# Minibinder variants against a bacterial protein adenylyltransferase

Target, a bacterial protein adenylyltransferase: MNINDFVSGSYQKGYQYQYFLPNHINHTFDWTDGTINELLEGASLKLGELNSFSRFVPNIDMFIMMHIVKEAVDSSRIEGTQTNIDEVLIAEKDIAPEKRDDQQEVKNYIAAMNNAIEELNTLPLSNRLIKNTHKILLSSVRGEHKSPGEFRQSQNWIGGASLADAVFIPPAHHELPELLSDLELFLHNDDIKIPHLIRIAIAHYQFETIHPFLDGNGRIGRLLITLYFVSSGILAKPLLYLSDFLDKNKSLYYDNLTLVRSKNDLGQWLRFFLTGVIQTAENSVLTLEKIVDLKAAIEKEKILHLGKRTKIGHEFFDQLFTKPRVTIKDVQDMTGLSTKAANDLVQAFVDQNILIETTGYQRNRVFNFAEYLQMFY

Starting binder: MFSHTFLEKLMERFRKLFQRLMRHGVTEEQFMEVIESQMEQFGLEPTGDLEENFKKLIRYLFR

Predicted starting complex, target first:
Amino acid sequence: MNINDFVSGSYQKGYQYQYFLPNHINHTFDWTDGTINELLEGASLKLGELNSFSRFVPNIDMFIMMHIVKEAVDSSRIEGTQTNIDEVLIAEKDIAPEKRDDQQEVKNYIAAMNNAIEELNTLPLSNRLIKNTHKILLSSVRGEHKSPGEFRQSQNWIGGASLADAVFIPPAHHELPELLSDLELFLHNDDIKIPHLIRIAIAHYQFETIHPFLDGNGRIGRLLITLYFVSSGILAKPLLYLSDFLDKNKSLYYDNLTLVRSKNDLGQWLRFFLTGVIQTAENSVLTLEKIVDLKAAIEKEKILHLGKRTKIGHEFFDQLFTKPRVTIKDVQDMTGLSTKAANDLVQAFVDQNILIETTGYQRNRVFNFAEYLQMFY
Amino acid sequence: MFSHTFLEKLMERFRKLFQRLMRHGVTEEQFMEVIESQMEQFGLEPTGDLEENFKKLIRYLFR
């Protein structure tokens, strides 16, 4: 099917309202738009570069945590969660009480992504994996009323306060089994000869249009993109933070998805999606280069000058890439040092301008690996 | 799917990547071993040429 002939779906009568029934997507797609081909080539180039470079970064797993944190913060912010990277990286007791629920939602996102990537070693990217991921994502007290891990069995909507003033009414719940089966088949149909980047762009649109959960659809739909890149082998590690682009362009993101439904304009969605992949993949390569250079520079110019603390300083420094905001208690836990020795080590890092002290919520001393953190803002 | 211009850009980026890795002590042999390992993982036949192997790998991954 040429994308110019794409028909997104039709409205159906439900009880006292109309809902959207999307057409099935498990078929071929083709296009004549040369801009889509140029963007597809650009995105493939940048992702290939990111994946190849990452395989040569020593101890790459050390740096993955902050990429996941950034994606989780940005993806949650699209949904209105009010937190930032700094708040996610410290203990719950060290942030304001009114922000703790939002912090927990982002931590659940991080846990959901980590678990889903682990499960991809034994499960395909499937409706089962999606439901397992959703269960972790909504595992808080706030989420327990939204059927964690289960596709909805009632009507939801997007926008407005009720069905009566909704901006978009997704399919009735009895439509979900066929729609979700079609989506799952599309993700794995090797008889369809379309590029992975086009397949996941269409699949993301369809997932968000089906809107199969009571809550968390936006976050799961964005997680699906990362999981597809990992499962297909395009990325060995989850080193892309596409949600940064989507959050910075949130109005266009929502409008472009709406225009696929309302105007059958799949082409503009594909161009927008591929542009986001290009920009975020390029940024991820540059960030990794800066991280490698920063680590090497600090080791050579600062850690070697710690005298008798050089060995423990190296061990502590390596851990700062996974925990870049620390209290003295954290440093004791990370190093096994006494309170005095931990304070002395931290002071040595402050004196070398590796760590910068800030005042925490309860005036607790918090020390930041600021040069590293700046790469993710 | 991939134009001649894409292959030229790919090779330019590959050479920049390789030069950077060499500055950090990665040998051409080490680079080839990693690329060949990925190709074998996907059932691709390696050649004796690093650039051709990299082209094959990228074309496969983004097919």
């Amino acid at each position: 099917m040429n994308i110019n002939d794409f028909v997104s779906g039709s409205y159906q009568k439900g009880y006292q309202y109309q809902y959207f029934l999307p057409n099935h997507i498990n078929h071929t797609f083709d296009w004549t738009d040369g801009t889509i081909n140029e963007l597809l080539e650009g995105a493939s180039l940048k992702l290939g570069e990111l994946n190849s470079f990452s395989r040569f970064v020593p101890n790459i797993d050390m740096f993955i945590m902050m990429h996941i944190v950034k994606e989780a913060v940005d993806s949650s912010r699209i949904e209105g969660t009010q937190t930032n990277i700094d708040e996610v990286l410290i203990a719950e007791k060290d942030i304001a009480p009114e922000k703790r629920d939002d912090q927990q939602e982002v931590k659940n996102y991080i846990a959901a992504m980590n678990n889903a990537i682990e499960e991809l070693n034994t499960l395909p990217l499937s409706n089962r994996l999606i439901k397992n991921t959703h269960k972790i994502l909504l595992s808080s007290v706030r989420g327990e009323h939204k059927s964690p891990g289960e596709f909805r069995q009632s009507q939801n909507w997007i926008g407005g306060a009720s069905l009566a003033d909704a901006v978009f009414i997704p399919p009735a719940h009895h439509e979900l089994p066929e729609l979700l089966s079609d989506l799952e088949l599309f993700l794995h149909n090797d008889d369809i000869k379309i590029p992975h980047l086009i397949r996941i762009a269409i699949a993301h649109y369809q997932f968000e249009t089906i809107h199969p959960f009571l809550d968390g659809n936006g976050r799961i739909g964005r997680l699906l993109i990362t999981l597809y890149f990992v499962s297909s082998g395009i990325l060995a590690k989850p080193l892309l933070y596409l949600s940064d682009f989507l959050d910075k362009n949130k109005s266009l993101y929502y409008d472009n998805l709406t225009l696929v439904r309302s105007k059958n304009d799949l082409g503009q969605w594909l161009r927008f999606f591929l542009t986001g992949v290009i920009q975020t993949a390029e940024n991820s390569v540059l960030t990794l280069e800066k991280i490698v250079d920063l680590k090497a520079a600090i080791e050579k110019e600062k850690i070697l000058h710690l005298g008798k603390r050089t060995k423990i300083g190296h061990e502590f420094f390596d851990q700062l890439f996974t925990k870049p905001r620390v209290t003295i208690k954290d440093v004791q836990d990370m190093t096994g040092l006494s309170t005095k020795a931990a304070n002395d080590l931290v002071q040595a890092f402050v004196d070398q301008n590796i760590l910068i002290e800030t005042t925490g919520y309860q005036r607790n001393r918090v020390f930041n690996f600021a040069e590293y953190l700046q790469m993710f803002y | 799917m991939f134009s001649h211009t894409f292959l030229e850009k790919l090779m330019e980026r590959f050479r920049k990547l390789f030069q950077r890795l060499m500055r950090h002590g990665v040998t051409e042999e080490q680079f080839m071993e990693v690329i060949e390992s990925q190709m074998e993982q996907f059932g691709l036949e390696p050649t004796g040429d690093l650039e051709e192997n990299f082209k094959k790998l990228i074309r496969y991954l983004f097919r």

All structures and binding outcomes described here were predicted by a model, and none was measured.

## 1. Leu21Arg

The first swap, Leu21Arg, worsened predicted binding relative to the starting design. Leu21, in the binder's first helix, had rested against target Phe56, and with arginine there the model could not place the binder reliably. A charged side chain was probably a poor partner for that aromatic ring. The starting design remained the current lead.

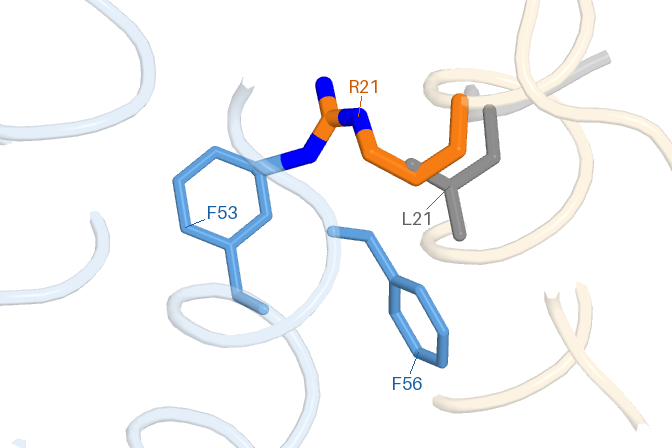
Binder swap Leu21Arg near target Phe53 and Phe56, with the old side chain in gray, the new one in orange and target residues in blue. The close-ups each come from a single predicted structure, whose polar contacts are dashed; the discussion ignores those that don't recur across predictions.

## 2. Leu17Asn and Ile58Gln

Against the current lead, Leu17Asn with Ile58Gln was predicted to bind more strongly. In the binder's first helix, Leu17 had touched target Ser52 and Phe53, and Asn17 kept only Phe53. In the third helix, Ile58 had lain against target Gly48, whereas Gln58 had no consistent partner.

Elsewhere, binder Phe6 gained target Ser44, binder Lys9 gained target Leu45 and binder Leu10 gained target Gly48, while binder Phe62 lost target Leu47. The first helix may have settled closer to the target, though neither swap could be credited alone. Both were carried forward.

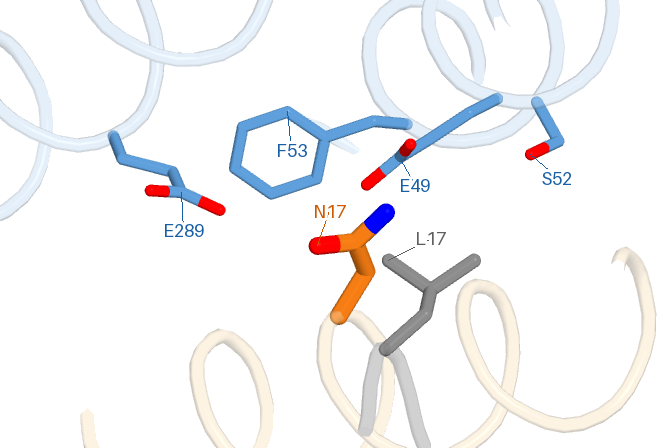
Binder swap Leu17Asn with target Glu49, Ser52, Phe53 and Glu289.

## 3. Ser3Arg and Arg20Asn

Predicted engagement of the target by the Ser3Arg and Arg20Asn variant waned. Ser3, in the binder's opening loop, had hydrogen-bonded to target Glu41 through both backbone and side chain. Arg20, in the first helix, had leaned on target Phe53 and Glu289 and formed a salt bridge with target Asp293.

The variant had no dependable binding position. Arginine was probably too long to reproduce serine's close hydrogen bond, and asparagine offered neither the reach nor the charge of Arg20. Either change could have been responsible, and both were dropped.

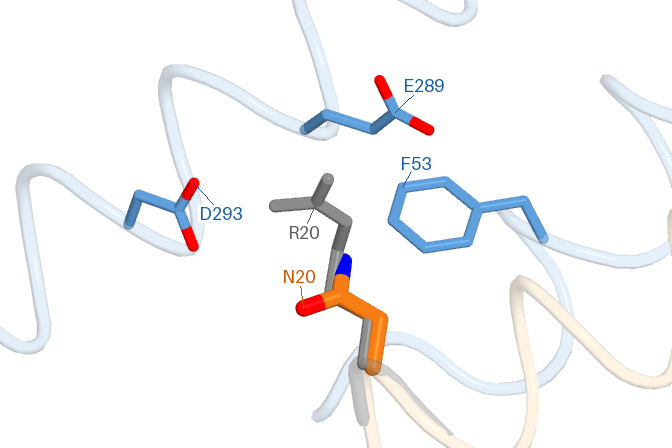
Binder swap Arg20Asn with target Phe53, Glu289 and Asp293.

## 4. Ser3Asp

Per the model, Ser3Asp probably impaired recognition of the target. Binder Ser3 had made two hydrogen bonds to target Glu41, but the aspartate variant gave no well-defined complex. The swap replaced a hydroxyl donor with a negative charge beside a glutamate, so repulsion was a likely cause. The current lead kept its serine.

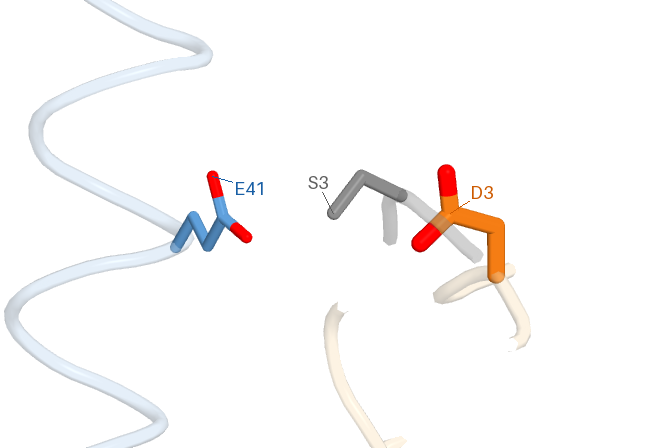
Binder swap Ser3Asp beside target Glu41.

## 5. Phe2Asp

As a result of Phe2Asp, predicted affinity decreased. In the binder's opening loop, Phe2 had covered target Leu40, Glu41 and Ser44, and after the swap the binder's placement became uncertain. Aspartate removed a broad nonpolar surface and again brought an acid near target Glu41, both plausible costs. The swap was discarded.

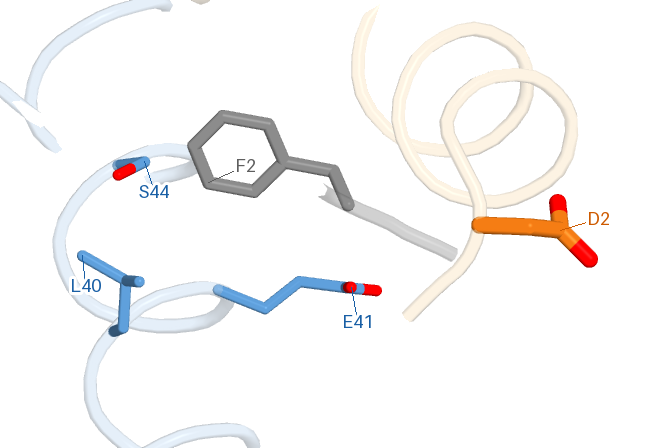
Binder swap Phe2Asp, overlaid on the earlier design's pose, with target Leu40, Glu41 and Ser44.

## 6. Thr5Lys and Gln38Tyr

Next came Thr5Lys with Gln38Tyr, which greatly worsened predicted binding. Thr5, in the binder's first helix, had only grazed target Glu41, while Gln38, in the second, had lain against target Arg55. The model found no convincing arrangement for the variant. A bulky tyrosine may have fitted poorly beside that arginine, but its effect could not be separated from the lysine's. Neither swap was kept.

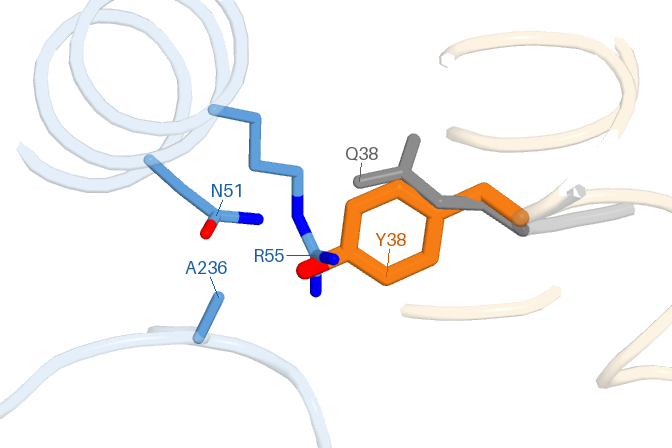
Binder swap Gln38Tyr, overlaid on the earlier design's pose, with target Asn51, Arg55 and Ala236.

## 7. Arg20Glu

Compared with the current lead, Arg20Glu gave weaker computed binding. Binder Arg20 had contacted target Phe53 and Glu289 and paired with target Asp293, whereas the glutamate variant could not be docked with confidence. Reversing the charge next to two target acids probably turned attraction into repulsion. A preference for positive charge here would also fit the earlier variant containing Arg20Asn. Arginine stayed.

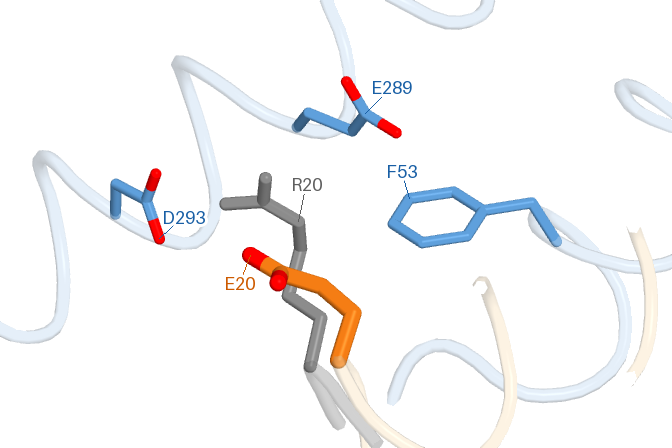
Binder swap Arg20Glu with target Phe53, Glu289 and Asp293.

## 8. Arg13Leu, Asn17Pro and Gln38Asn

With Arg13Leu, Asn17Pro and Gln38Asn, modelled engagement of the target fell sharply. In the binder's first helix, Arg13 had formed a salt bridge with target Glu49 and Asn17 had touched target Phe53. Binder Gln38 had met target Arg55.

No reliable complex emerged to show new contacts. Proline was a natural suspect, since it lacks the backbone hydrogen-bond donor needed in the middle of a helix, but it was not tested alone. All three swaps were dropped.

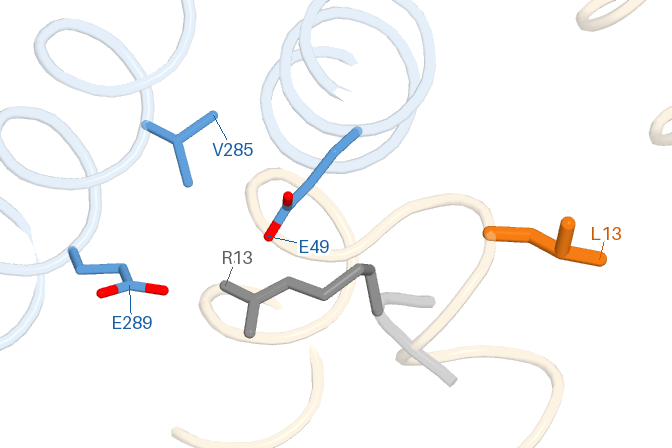
Binder swap Arg13Leu, overlaid on the earlier design's pose, with target Glu49, Val285 and Glu289.

## 9. Phe6His, Asn17Thr and Gln38Arg

According to the model, Phe6His, Asn17Thr and Gln38Arg together probably impaired recognition severely. Phe6, in the binder's first helix, had spanned target Glu41, Ser44 and Leu45, while binder Asn17 and Gln38 had touched target Phe53 and Arg55, respectively.

The variant's position on the target was unresolved. Histidine offered a smaller, more polar ring, threonine tends to suit helices poorly, and the new arginine may have repelled target Arg55. Their separate contributions were unknown, and the current lead was unchanged.

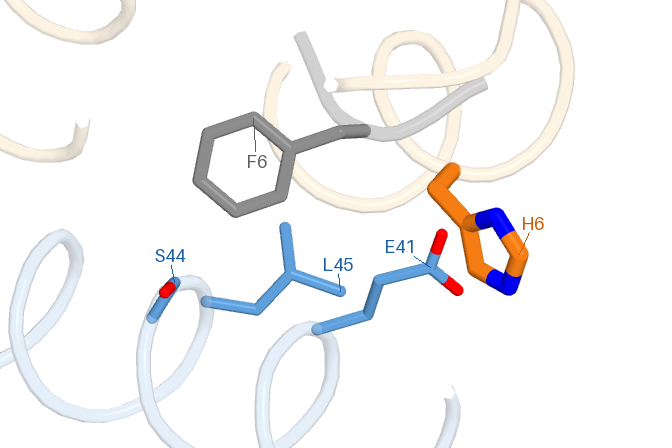
Binder swap Phe6His with target Glu41, Ser44 and Leu45.

## 10. Phe31Tyr and Gln38Tyr

Following Phe31Tyr and Gln38Tyr, expected affinity dropped steeply. Both sites lay in the binder's second helix, where Phe31 had met target Phe56 and Gln38 had met target Arg55. The model could not settle on a bound arrangement.

The hydroxyl added at position 31 may have been unwelcome in a nonpolar cluster. Gln38Tyr had now appeared in two large losses, which cast suspicion on it without isolating it. Neither swap was retained.

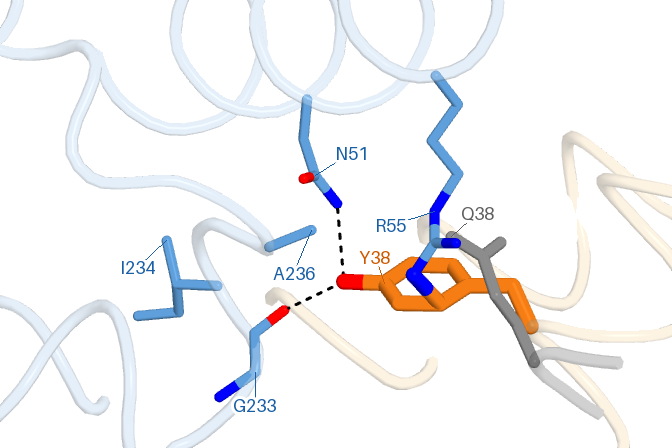
Binder swap Gln38Tyr with target Asn51, Arg55, Gly233, Ile234 and Ala236.

## 11. Val34Tyr

The next variant carried Val34Tyr, which made predicted binding far worse. Val34, in the binder's second helix, had nestled against target Arg55 and Phe56, and the tyrosine variant had no trustworthy fit. A space suited to compact valine probably could not take a large ring. The current lead kept valine.

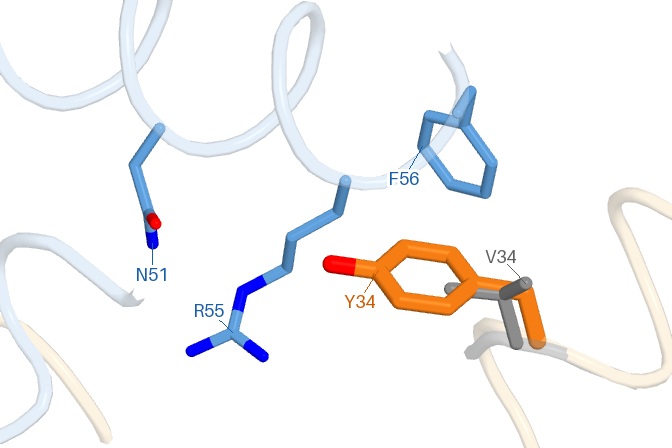
Binder swap Val34Tyr, overlaid on the earlier design's pose, with target Asn51, Arg55 and Phe56.

## 12. Arg13Ile, Phe18Met and Phe54Tyr

Set against the current lead, Arg13Ile, Phe18Met and Phe54Tyr gave far stronger predicted binding. Binder Ile13 still lay against target Glu49, although arginine's salt bridge was gone. Position 18, also in the first helix, made no lasting target contact before or after. In the third helix, Phe54 had touched target Ser52, and Tyr54 met target Phe56 instead.

Binder Asn17 gained a hydrogen bond to target Ser52, binder Gln38 gained one to target Arg55, and binder Phe42 reached target Ser232. Binder His24 lost a hydrogen bond to target Asp293, and binder Phe62 left target Gly48. These scattered changes suggested that the binder had reseated, with no single swap clearly responsible. The salt bridge at position 13 was dispensable in this combination. The variant became the current lead.

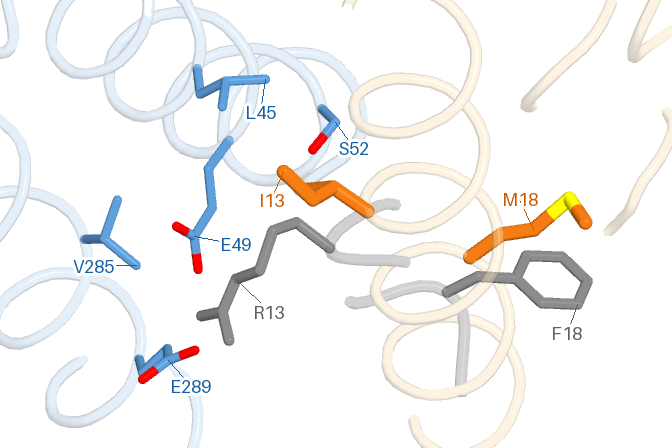
Binder swaps Arg13Ile and Phe18Met with target Leu45, Glu49, Ser52, Val285 and Glu289.

## 13. Phe2Leu, Leu10Ala and Glu45Thr

Computed engagement by the Phe2Leu, Leu10Ala and Glu45Thr variant persisted about unchanged. Binder Leu2 retained target Leu40 and Glu41 but lost Ser44. In the first helix, Leu10 had contacted target Leu45 and Gly48, whereas Ala10 only brushed Leu45. Binder position 45, in a loop, had no regular target partner with either residue.

Binder Asn17 moved its hydrogen bond from target Ser52 to Glu49, and binder His24 regained its bond to target Asp293. Binder Tyr54 shifted from target Phe56 to Ser52, and binder Phe42 lost target Ser232. Gains and losses may have balanced, with leucine preserving the nonpolar character that aspartate had removed at position 2. The swaps were not carried forward.

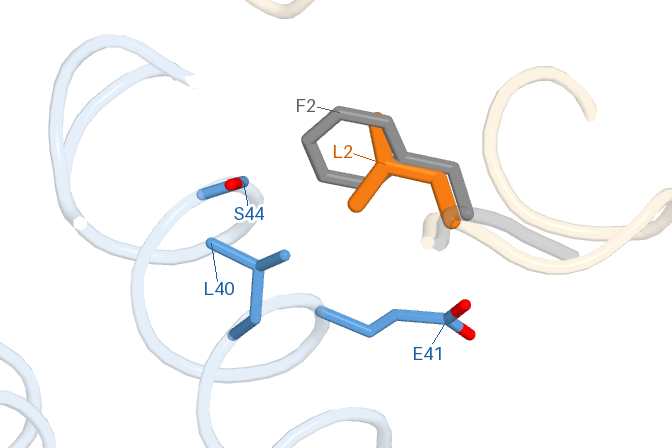
Binder swap Phe2Leu with target Leu40, Glu41 and Ser44.

## 14. Gln38Asp

Per the model, Gln38Asp probably enhanced recognition of the target. Binder Gln38 had touched and hydrogen-bonded to target Arg55, and Asp38 formed a salt bridge with it. Charge pairing likely explained the gain, which came even though binder Leu10 lost contact with target Gly48.

Tyrosine, asparagine and arginine could not supply that negative charge, consistent with their variants' poor results, although each had come with other swaps. Gln38Asp joined the current lead.

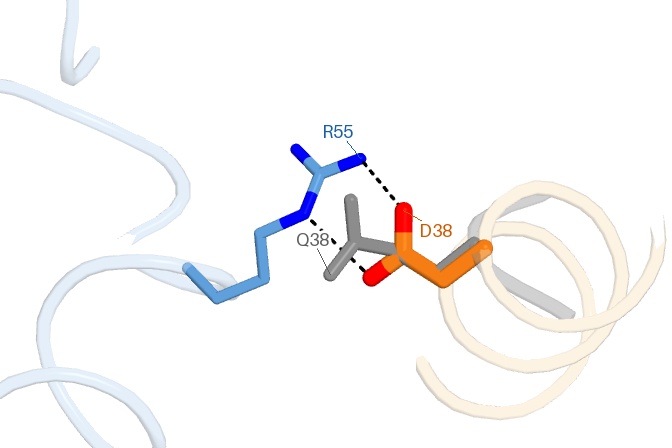
Binder swap Gln38Asp beside target Arg55.

## 15. Leu7Ala

As a result of Leu7Ala, modelled affinity decreased. Neither residue at this site in the binder's first helix made a persistent target contact, yet binder Phe2 lost target Pro195 and binder Tyr54 lost target Phe56. Direct contacts did not explain the result, though leucine may have braced the binder's own fold. The swap was dropped.

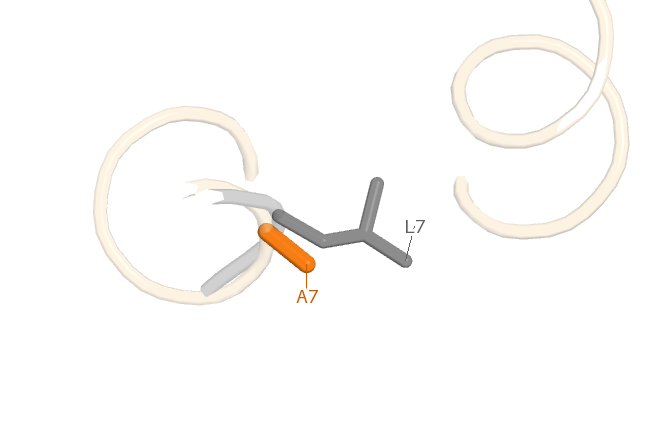
Binder swap Leu7Ala, with no target residue near enough to draw.

## The final design

The best design was variant 14, which carried Arg13Ile, Leu17Asn, Phe18Met, Gln38Asp, Phe54Tyr and Ile58Gln. It was predicted to bind far better than the starting design, with a confidently modelled interface.

Final binder: MFSHTFLEKLMEIFRKNMQRLMRHGVTEEQFMEVIESDMEQFGLEPTGDLEENYKKLQRYLFR

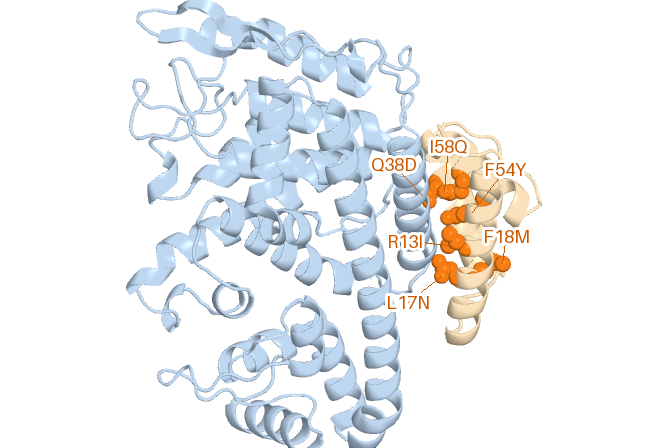
The whole final complex, with the target in pale blue, the binder in pale orange and side chains that differ from the start as orange spheres.

## What the predictions favored

The predictions favored nonpolar cover over two parts of the target. Binder Phe14, Leu21, Phe31, Val34, Ile35 and Tyr54 surrounded target Phe56, with leucine preferred to arginine at position 21 and compact valine to tyrosine at 34. Binder Phe2, Phe6, Leu10 and Ile13 lined the target helix from Leu40 to Glu49, and smaller nonpolar residues at 2 and 10 were tolerated in one combination.

At the polar sites, the favored binder residues were a small hydrogen-bond donor at 3 for target Glu41, a positive charge at 20 for target Glu289 and Asp293, and a short acid at 38 for target Arg55. Binder Asn17 added hydrogen bonds to target Ser52 and the Glu49 backbone, though its benefit was never isolated.

The predictions argued against acids at binder positions 2, 3 and 20, arginine at 21, a bulky ring at 34, and trimming Leu7 to alanine, even though it had no steady hold on the target.